# Side-chain changes in a minibinder against the Rerduovirus minor tail protein

A surface on which aliphatic side chains lie among polar and charged ones presents a binder with conflicting demands. Covering the nonpolar groups releases water favorably, whereas covering a polar group is costly unless it receives a new partner. The site considered here, a largely helical surface on the minor tail protein of Rerduovirus, posed this problem to a helical minibinder of 84 residues. All structures and binding effects described were predicted by models, and none was measured experimentally.

Target sequence: MIESKSLGEVAGFEIEAGWIYDDVGPDFYGDEVYDDQTIEAYENNEWHFVVLIVEARFNGHVMGTAYLGGVEVGFFPGVAEPLDPLTNSDYLDDMIAEAVNSARTELQETITKGLEVLL

Starting binder sequence: SGEKRRLRAKLEELKAQIYEAWAEIKSELSDEAADRMLALLLEHTYYAAKLYGLSPEEVRAQEEFLRQIYALAKAQITAVKKSQ

Backbone model:
């Protein structure tokens, strides 16, 4: 991940959030969601279009993951502070819950497979 | 042989009890069932070692794997309880 941060432990899992660049990029030609100032700022590398990733880990192994594409990061026009989804984001609680739910499912499947091998 | 038949019967009995314990772990989030499953898995390893002639190194490796299964079962219980 380009940038990452530990969010502590939730439901017995170690939670890490980070992001990578969104390979598709923002849609400047579709529904006209972005104005000319915002497009220019993006082209000048003032803000980035990213995939936000939350990982739920057990004993250092990733057991569950959540993704959210199309997140803005950095100096977005019209905001007083740079956008930082790892620190101040309405997305993280739902993504943590999703990653944890995925991890619980993976744990159960892993135990089931382990018992099938042993027995 | 009678010895091998008896060992196989014991392993099948333990297998059934192990799956019962696993079902209790999944349905009731029972720490007692997780502890019982570990004990049953260790007992199963003891009789499997006798039936299949496992070396001490093979037994130790299997016991390490059983402890990982136990840790995952406890993590499952913790994760479900804390999401409630």
């Amino acid at each position: 991940m380009i940038e990452s941060k530990s969010l502590g432990e939730v439901a017995g899992f170690e939670i890490e959030a980070g992001w990578i660049y969104d390979d598709v990029g923002p849609d400047f030609y579709g529904d006209e969601v972005y104005d000319d100032q915002t497009i220019e700022a993006y082209e000048n590398n003032e803000w980035h279009f990213v995939v936000l990733i939350v990982e739920a880990r057990f004993n250092g192994h990733v057991m569950g993951t959540a993704y959210l594409g199309g997140v803005e990061v950095g100096f977005f026009p019209g905001v007083a502070e740079p956008l930082d989804p790892l620190t101040n984001s309405d997305y993280l609680d739902d993504m943590i819950a999703e990653a944890v739910n995925s991890a619980r499912t993976e744990l159960q499947e892993t135990i089931t497979k382990g018992l099938e091998v042993l027995l | 042989s009678g010895e091998k038949r008896r060992l196989r019967a014991k392993l099948e009995e333990l297998k059934a009890q192990i799956y019962e314990a696993w079902a209790e772990i999944k349905s009731e989030l029972s720490d007692e069932a997780a502890d019982r499953m570990l004990a049953l898995l260790l007992e199963h390893t003891y009789y499997a070692a006798k039936l299949y002639g496992l070396s001490p190194e093979e037994v130790r490796a299997q016991e390490e794997f059983l402890r990982q299964i136990y840790a995952l079962a406890k993590a499952q219980i913790t994760a479900v309880k804390k999401s409630q």

Each variant was built from, and compared with, the best design at that point, termed the working design. The starting binder first held this role, although it could not be placed reliably on the target. All changes were made in the binder.

## 1. Positions 41 and 66

With histidine in place of Leu41 and methionine in place of Leu66, the binder was predicted to hold the target more loosely than the working design did. The first change put a polar ring on the binder's second helix, and the second put a more flexible, unbranched chain on its third. Neither design had a dependable bound structure, so contacts could not explain the loss, and the effects of the two changes could not be separated. Both leucines were retained.

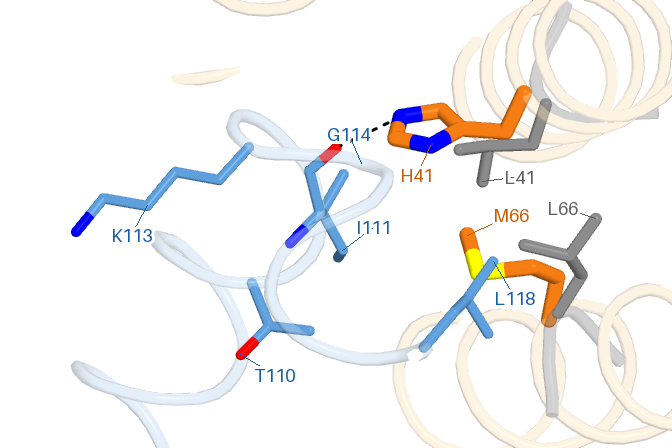
Histidine in place of Leu41 and methionine in place of Leu66 near target Thr110, Ile111, Gly114 and Leu118, with the old binder laid onto the new pose, old side chains in gray, new ones in orange and target residues in blue. Only one of the repeated predictions is pictured each time, with dashes for its possible hydrogen bonds; some don't hold up in repeat predictions, and the text doesn't count them.

## 2. Position 19

With leucine in place of Tyr19, computed affinity for the target held roughly steady. This change in the first helix removed an aromatic ring and its hydroxyl while preserving nonpolar character. The binding geometry remained uncertain, and the result suggested only that the ring was dispensable in this background. The starting binder remained the working design.

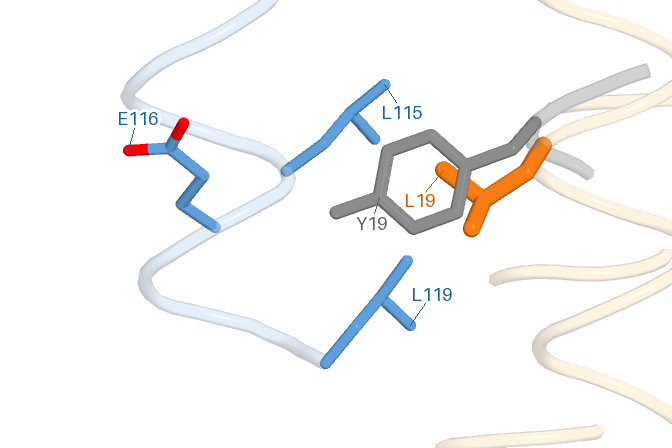
Leucine in place of Tyr19, with target Leu115, Glu116 and Leu119.

## 3. Position 76

In terms of predicted binding, asparagine in place of Gln76 was a step backward from the working design. The side chain, on the third helix, kept its amide but became shorter by one methylene group. Reach may therefore have mattered here, although no trustworthy contacts were available for either residue to support that inference. The change was discarded.

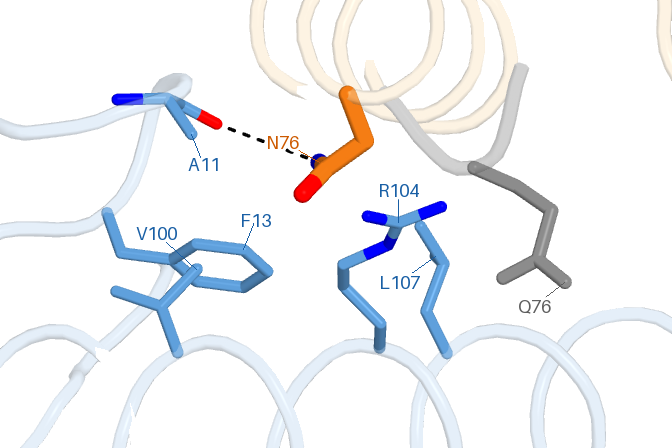
Asparagine in place of Gln76 near target Phe13, Val100, Arg104 and Leu107, with the old binder superposed on the new pose.

## 4. Position 22

The variant with asparagine in place of Trp22 was expected to bind more weakly than the working design. A small amide replaced the broad indole ring on the first helix, and the loss of nonpolar surface was a plausible cause. With both complexes poorly defined, this comparison could not show what the ring had touched. Trp22 was kept.

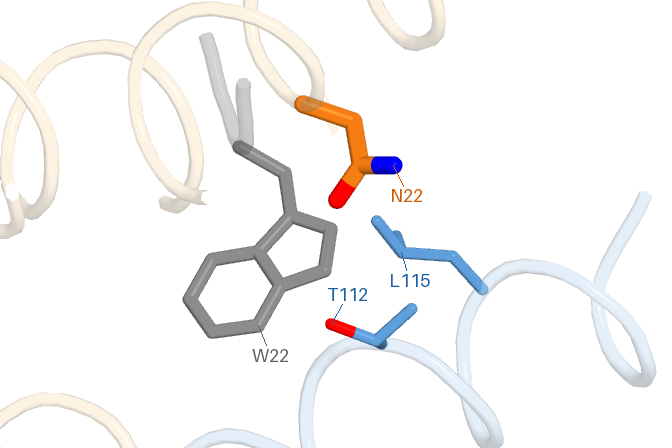
Asparagine in place of Trp22 near target Thr112 and Leu115, with the old binder superposed on the new pose.

## 5. Positions 15 and 83

Leucine in place of Lys15, together with methionine in place of Ser83, reduced modelled affinity for the target. Both changes exchanged polar side chains for nonpolar ones, one in the first helix and the other near the end of the third. The added hydrophobicity did not settle the binder into a defined orientation, and the loss could not be assigned to either position. Neither change was carried forward.

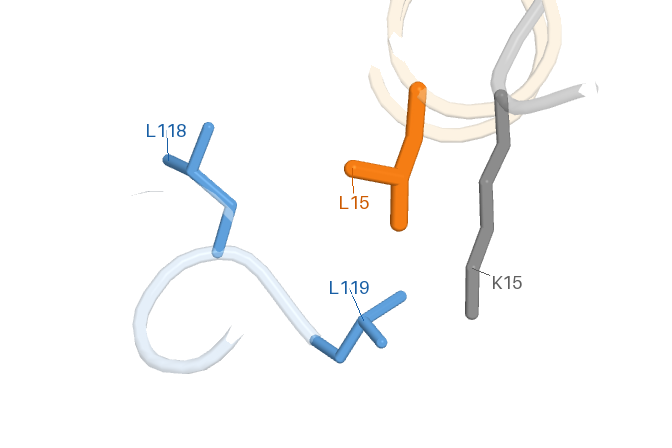
Leucine in place of Lys15, with target Leu118 and Leu119.

## 6. Position 83

Modelling leucine in place of Ser83 suggested better binding to the target. The complex could now be predicted with confidence, and binder Leu83 lay against target Val100 and Arg104. Although arginine ends in a charged group, its methylene stem offers a nonpolar surface. Leucine probably covered that stem and the neighboring valine in a way that the short serine could not, helping to anchor the end of the third helix. This variant became the working design.

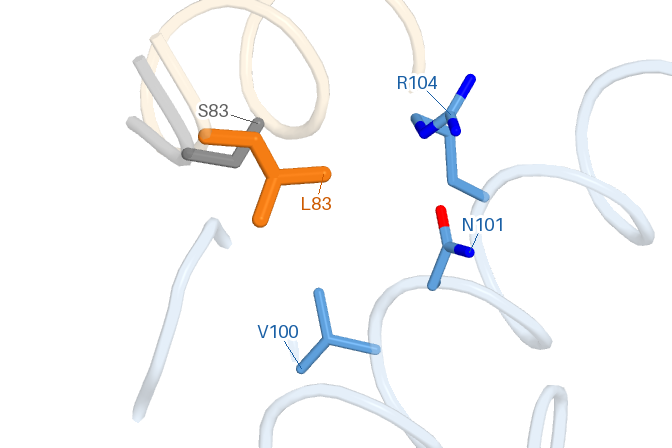
Leucine in place of Ser83, with target Val100, Asn101 and Arg104.

## 7. Position 65

With alanine in place of Phe65, the binder was predicted to hold the target far more loosely than the working design did. The phenyl ring had projected from the third helix onto target Gly114 and Leu118, and without it the bound arrangement became uncertain. Glycine leaves a shallow hollow in a helical surface, which a large side chain from a partner can cover. The methyl group of alanine was presumably too small to do so, and Phe65 was retained.

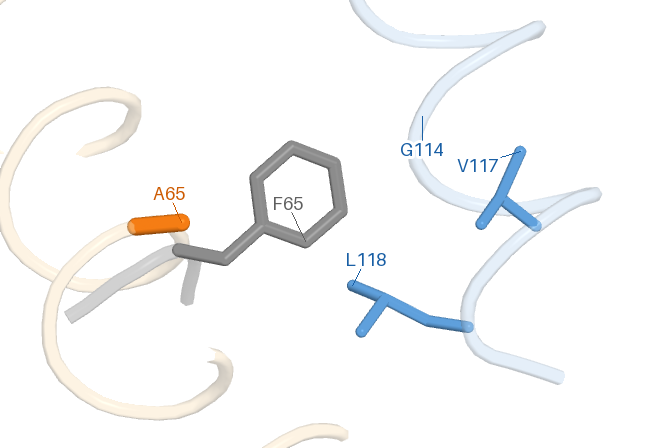
Alanine in place of Phe65 near target Gly114, Val117 and Leu118, with the variant laid onto the earlier design's pose.

## 8. Positions 44 and 62

With valine in place of His44 and phenylalanine in place of Gln62, computed affinity fell sharply. Binder His44, on the second helix, had rested against target Leu119, and binder Gln62, on the third, against target Leu118. Nonpolar replacements might seem suited to such neighbors, yet the variant had no reliable placement. The low helical propensity of valine or crowding by the phenyl ring could have been responsible, but neither change was examined alone. Both were discarded.

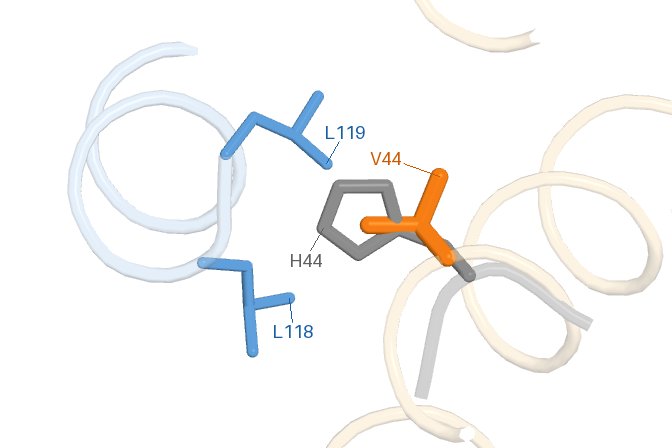
Valine in place of His44 near target Leu118 and Leu119, with the variant laid onto the earlier design's pose.

## 9. Positions 41 and 82

For predicted binding, tryptophan in place of Leu41 combined with isoleucine in place of Lys82 was a setback relative to the working design. Binder Leu41 had met target Leu115, while binder Lys82 had lain against Ala11 in a target loop. The contacts of the new residues could not be established. An indole may have fitted poorly where two leucines had met, a reading compatible with the earlier loss involving histidine at position 41, although both variants carried a second change. The working design stayed as it was.

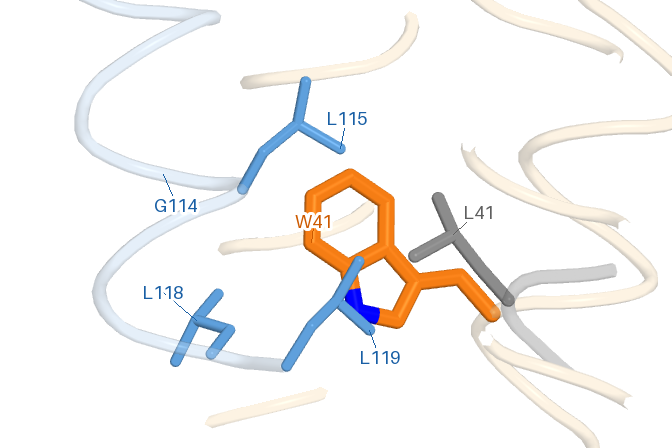
Tryptophan in place of Leu41, with target Gly114, Leu115, Leu118 and Leu119.

## 10. Positions 19 and 76

The variant with lysine in place of Tyr19 and isoleucine in place of Gln76 was expected to show weaker binding than the working design. Binder Tyr19 had covered target Leu115 and Leu119, and binder Gln76 had formed a hydrogen bond with target Gln108. The new complex was too uncertain to interpret. Lysine would have brought a charge beside the leucines, and isoleucine could not form the hydrogen bond, so either change might have contributed. Neither was kept.

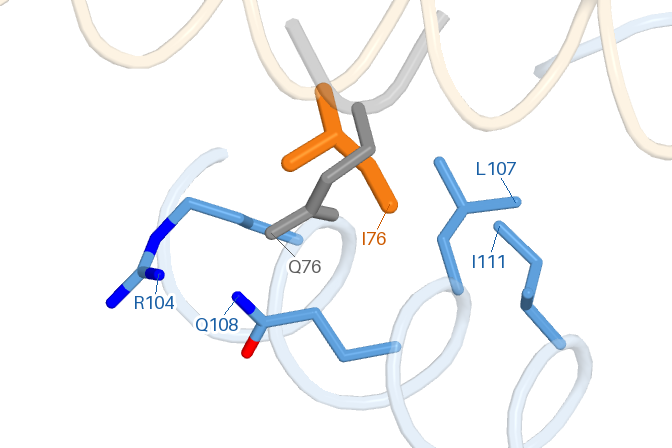
Isoleucine in place of Gln76, with target Arg104, Leu107, Gln108 and Ile111.

## 11. Positions 76 and 80

Phenylalanine in place of Gln76, together with serine in place of Val80, greatly enhanced modelled affinity. At position 76, the hydrogen bond to target Gln108 gave way to packing against target Arg104, Leu107 and Gln108. One helical turn away, binder Ser80 only grazed target Arg104, on which the valine had rested. Elsewhere, binder Ala79 gained contact with target Arg104, and binder Leu83 with target Asn101.

These contacts suggested that a broad ring lying across the target's leucine and the stems of its polar neighbors was worth more than the hydrogen bond, for which water competes. The phenylalanine was not tested alone, however, so the gain belonged to the pair. Both changes entered the working design.

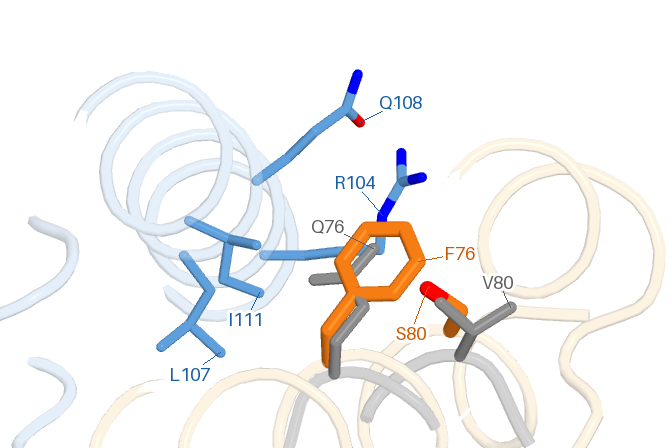
Phenylalanine in place of Gln76 and serine in place of Val80, with target Arg104, Leu107, Gln108 and Ile111.

## 12. Positions 73 and 76

Calculations on leucine in place of Ala73 and serine in place of Phe76 suggested much poorer binding. Binder Leu73 packed against target Ile111, which the alanine had scarcely reached, and binder Ser76 made a hydrogen bond to target Gln108, but the aromatic packing was gone. Farther away, binder Met37 gained contact with target Leu115 as binder Leu41 lost it, and binder Phe65 separated from target Gly114 and Leu118. Removal of the ring, displacement by the larger residue at position 73, or both may have shifted the interface. The variant was set aside.

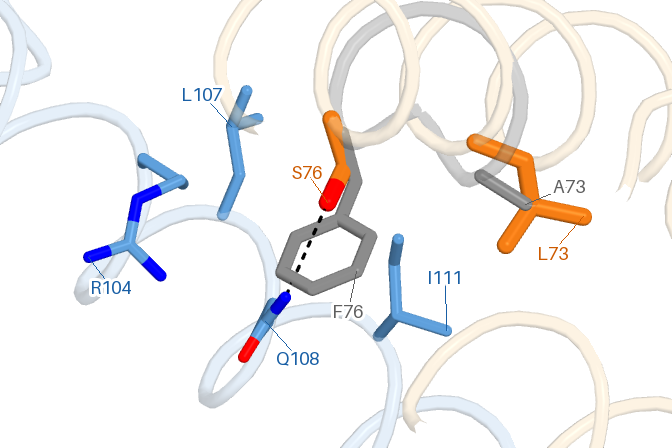
Serine in place of Phe76 and leucine in place of Ala73, with target Arg104, Leu107, Gln108 and Ile111.

## 13. Position 15

With tryptophan in place of Lys15, the binder's predicted hold on the target was much looser than that of the working design. The lysine had lain against target Leu119, probably through its methylene chain, whereas the variant could not be positioned with confidence. A rigid, bulky indole may have been hard to accommodate, or the charge itself may have been useful. The earlier loss involving leucine here, though confounded by a second change, likewise gave no support for a more hydrophobic residue. Lys15 was retained.

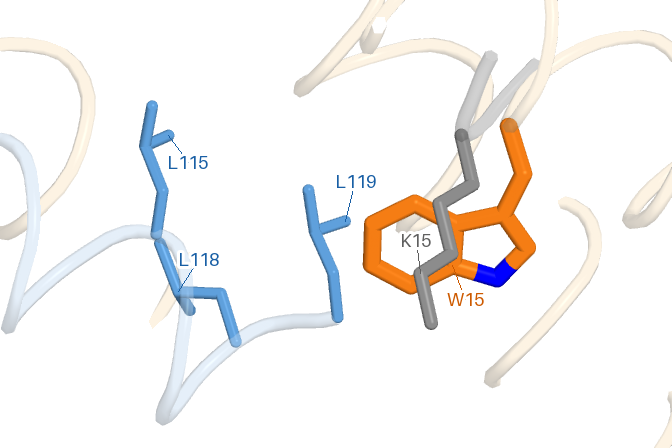
Tryptophan in place of Lys15 near target Leu115, Leu118 and Leu119, with the variant laid onto the earlier design's pose.

## 14. Positions 66 and 83

With isoleucine in place of Leu66 and aspartate in place of Leu83, computed affinity stayed about level. Binder Ile66 preserved the contact with target Leu118. At position 83, packing against target Val100, Asn101 and Arg104 was exchanged for a salt bridge to that arginine. Binder Ile69 also moved from target Ile111 to target Leu115 and Leu118. Charge pairing may have compensated for the lost packing, since arginine can be engaged by either its stem or its tip. With no net gain, the working design kept both leucines.

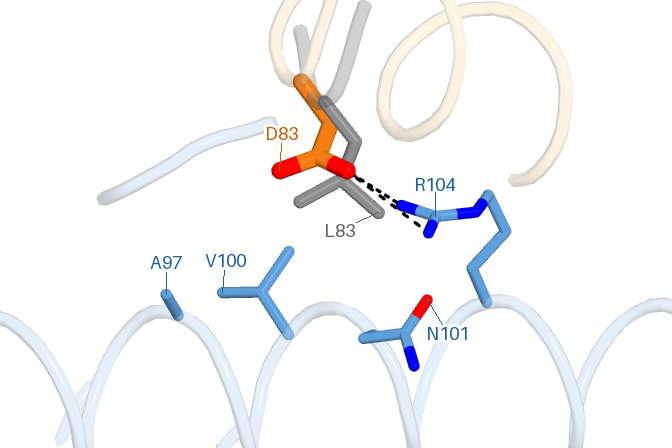
Aspartate in place of Leu83, with target Ala97, Val100, Asn101 and Arg104.

## 15. Position 82

In terms of predicted binding, alanine in place of Lys82 was an improvement over the working design. The small side chain maintained the contact with target Ala11, and binder Ser80 now settled against target Arg104. Alanine favors helices and may have served this loop contact without the cost of confining a long, charged chain, allowing the third helix to sit more closely. The change was carried forward.

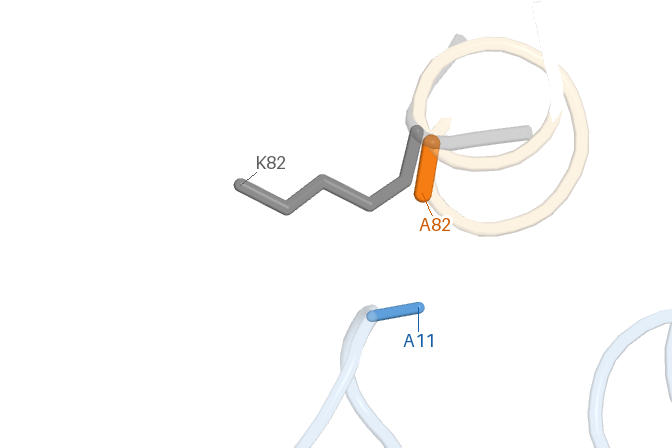
Alanine in place of Lys82, with target Ala11.

## 16. Position 22

The variant with leucine in place of Trp22 was expected to bind less strongly than the working design. The indole had spanned target Gln108, Ile111 and Leu115 and formed a hydrogen bond with target Thr112, whereas leucine only brushed Ile111 and Leu115. Binder Ile69 gained contact with target Gly114, but binder Ser80 lost its packing against target Arg104. Since asparagine had also been unfavorable here, the position appeared to need the size of tryptophan, perhaps with its hydrogen bond, more than polarity or hydrophobicity alone. Trp22 was retained.

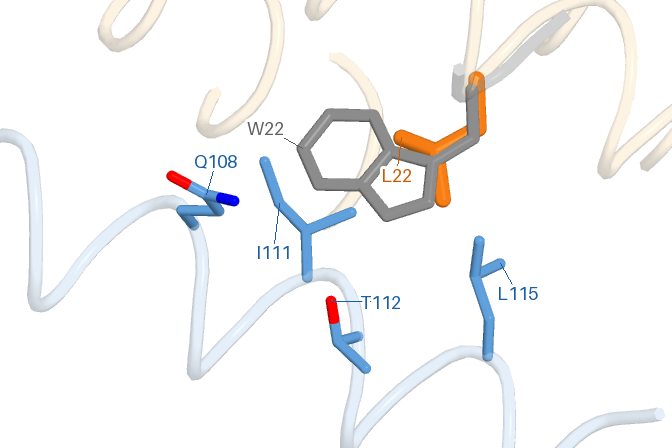
Leucine in place of Trp22, with target Gln108, Ile111, Thr112 and Leu115.

## Final design and preferences of the target

The best design overall was variant 15, which was predicted to bind far better than the starting binder and had a confidently modelled interface. It carried phenylalanine in place of Gln76, serine in place of Val80, alanine in place of Lys82 and leucine in place of Ser83.

Final binder sequence: SGEKRRLRAKLEELKAQIYEAWAEIKSELSDEAADRMLALLLEHTYYAAKLYGLSPEEVRAQEEFLRQIYALAKAFITASKALQ

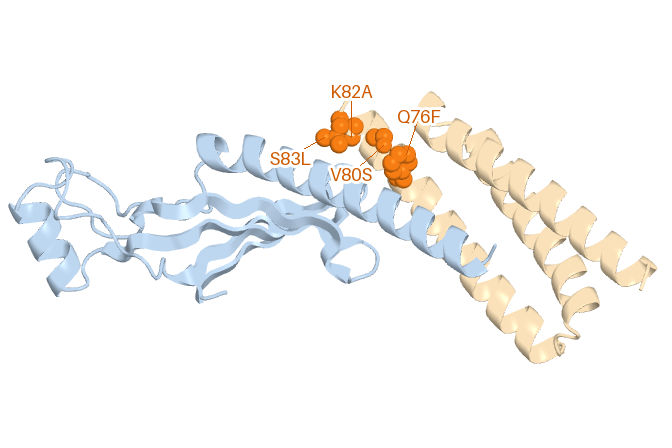
The whole final complex, with the target in pale blue, the binder in pale orange and the side chains that differ from the start as orange spheres.

The predictions favored large aromatic side chains spaced along the target helix: binder Phe76 against target Arg104, Leu107 and Gln108, binder Trp22 across target Gln108, Ile111, Thr112 and Leu115, and binder Phe65 against target Leu118. Near the binder's end, they favored a small residue at position 82 and a side chain at position 83 able to engage target Arg104. Leucine did so by packing, and aspartate, tested only alongside another change, did comparably through a salt bridge. Binder Leu72 and Ala75 also covered target Phe58 and Leu107, and binder Ala79 met target Phe13, but these positions were never varied.

Around target Leu115, Leu118 and Leu119, the predictions favored keeping binder Lys15, Leu41, His44 and Gln62, with tyrosine or leucine at position 19 and leucine or isoleucine at position 66, although much of that evidence came from paired changes. They disfavored every variant that added a large aromatic ring in this region, as well as every variant that shrank one of the rings at positions 22, 65 and 76. Nonpolar bulk thus appeared to help only where its size and shape matched the target surface.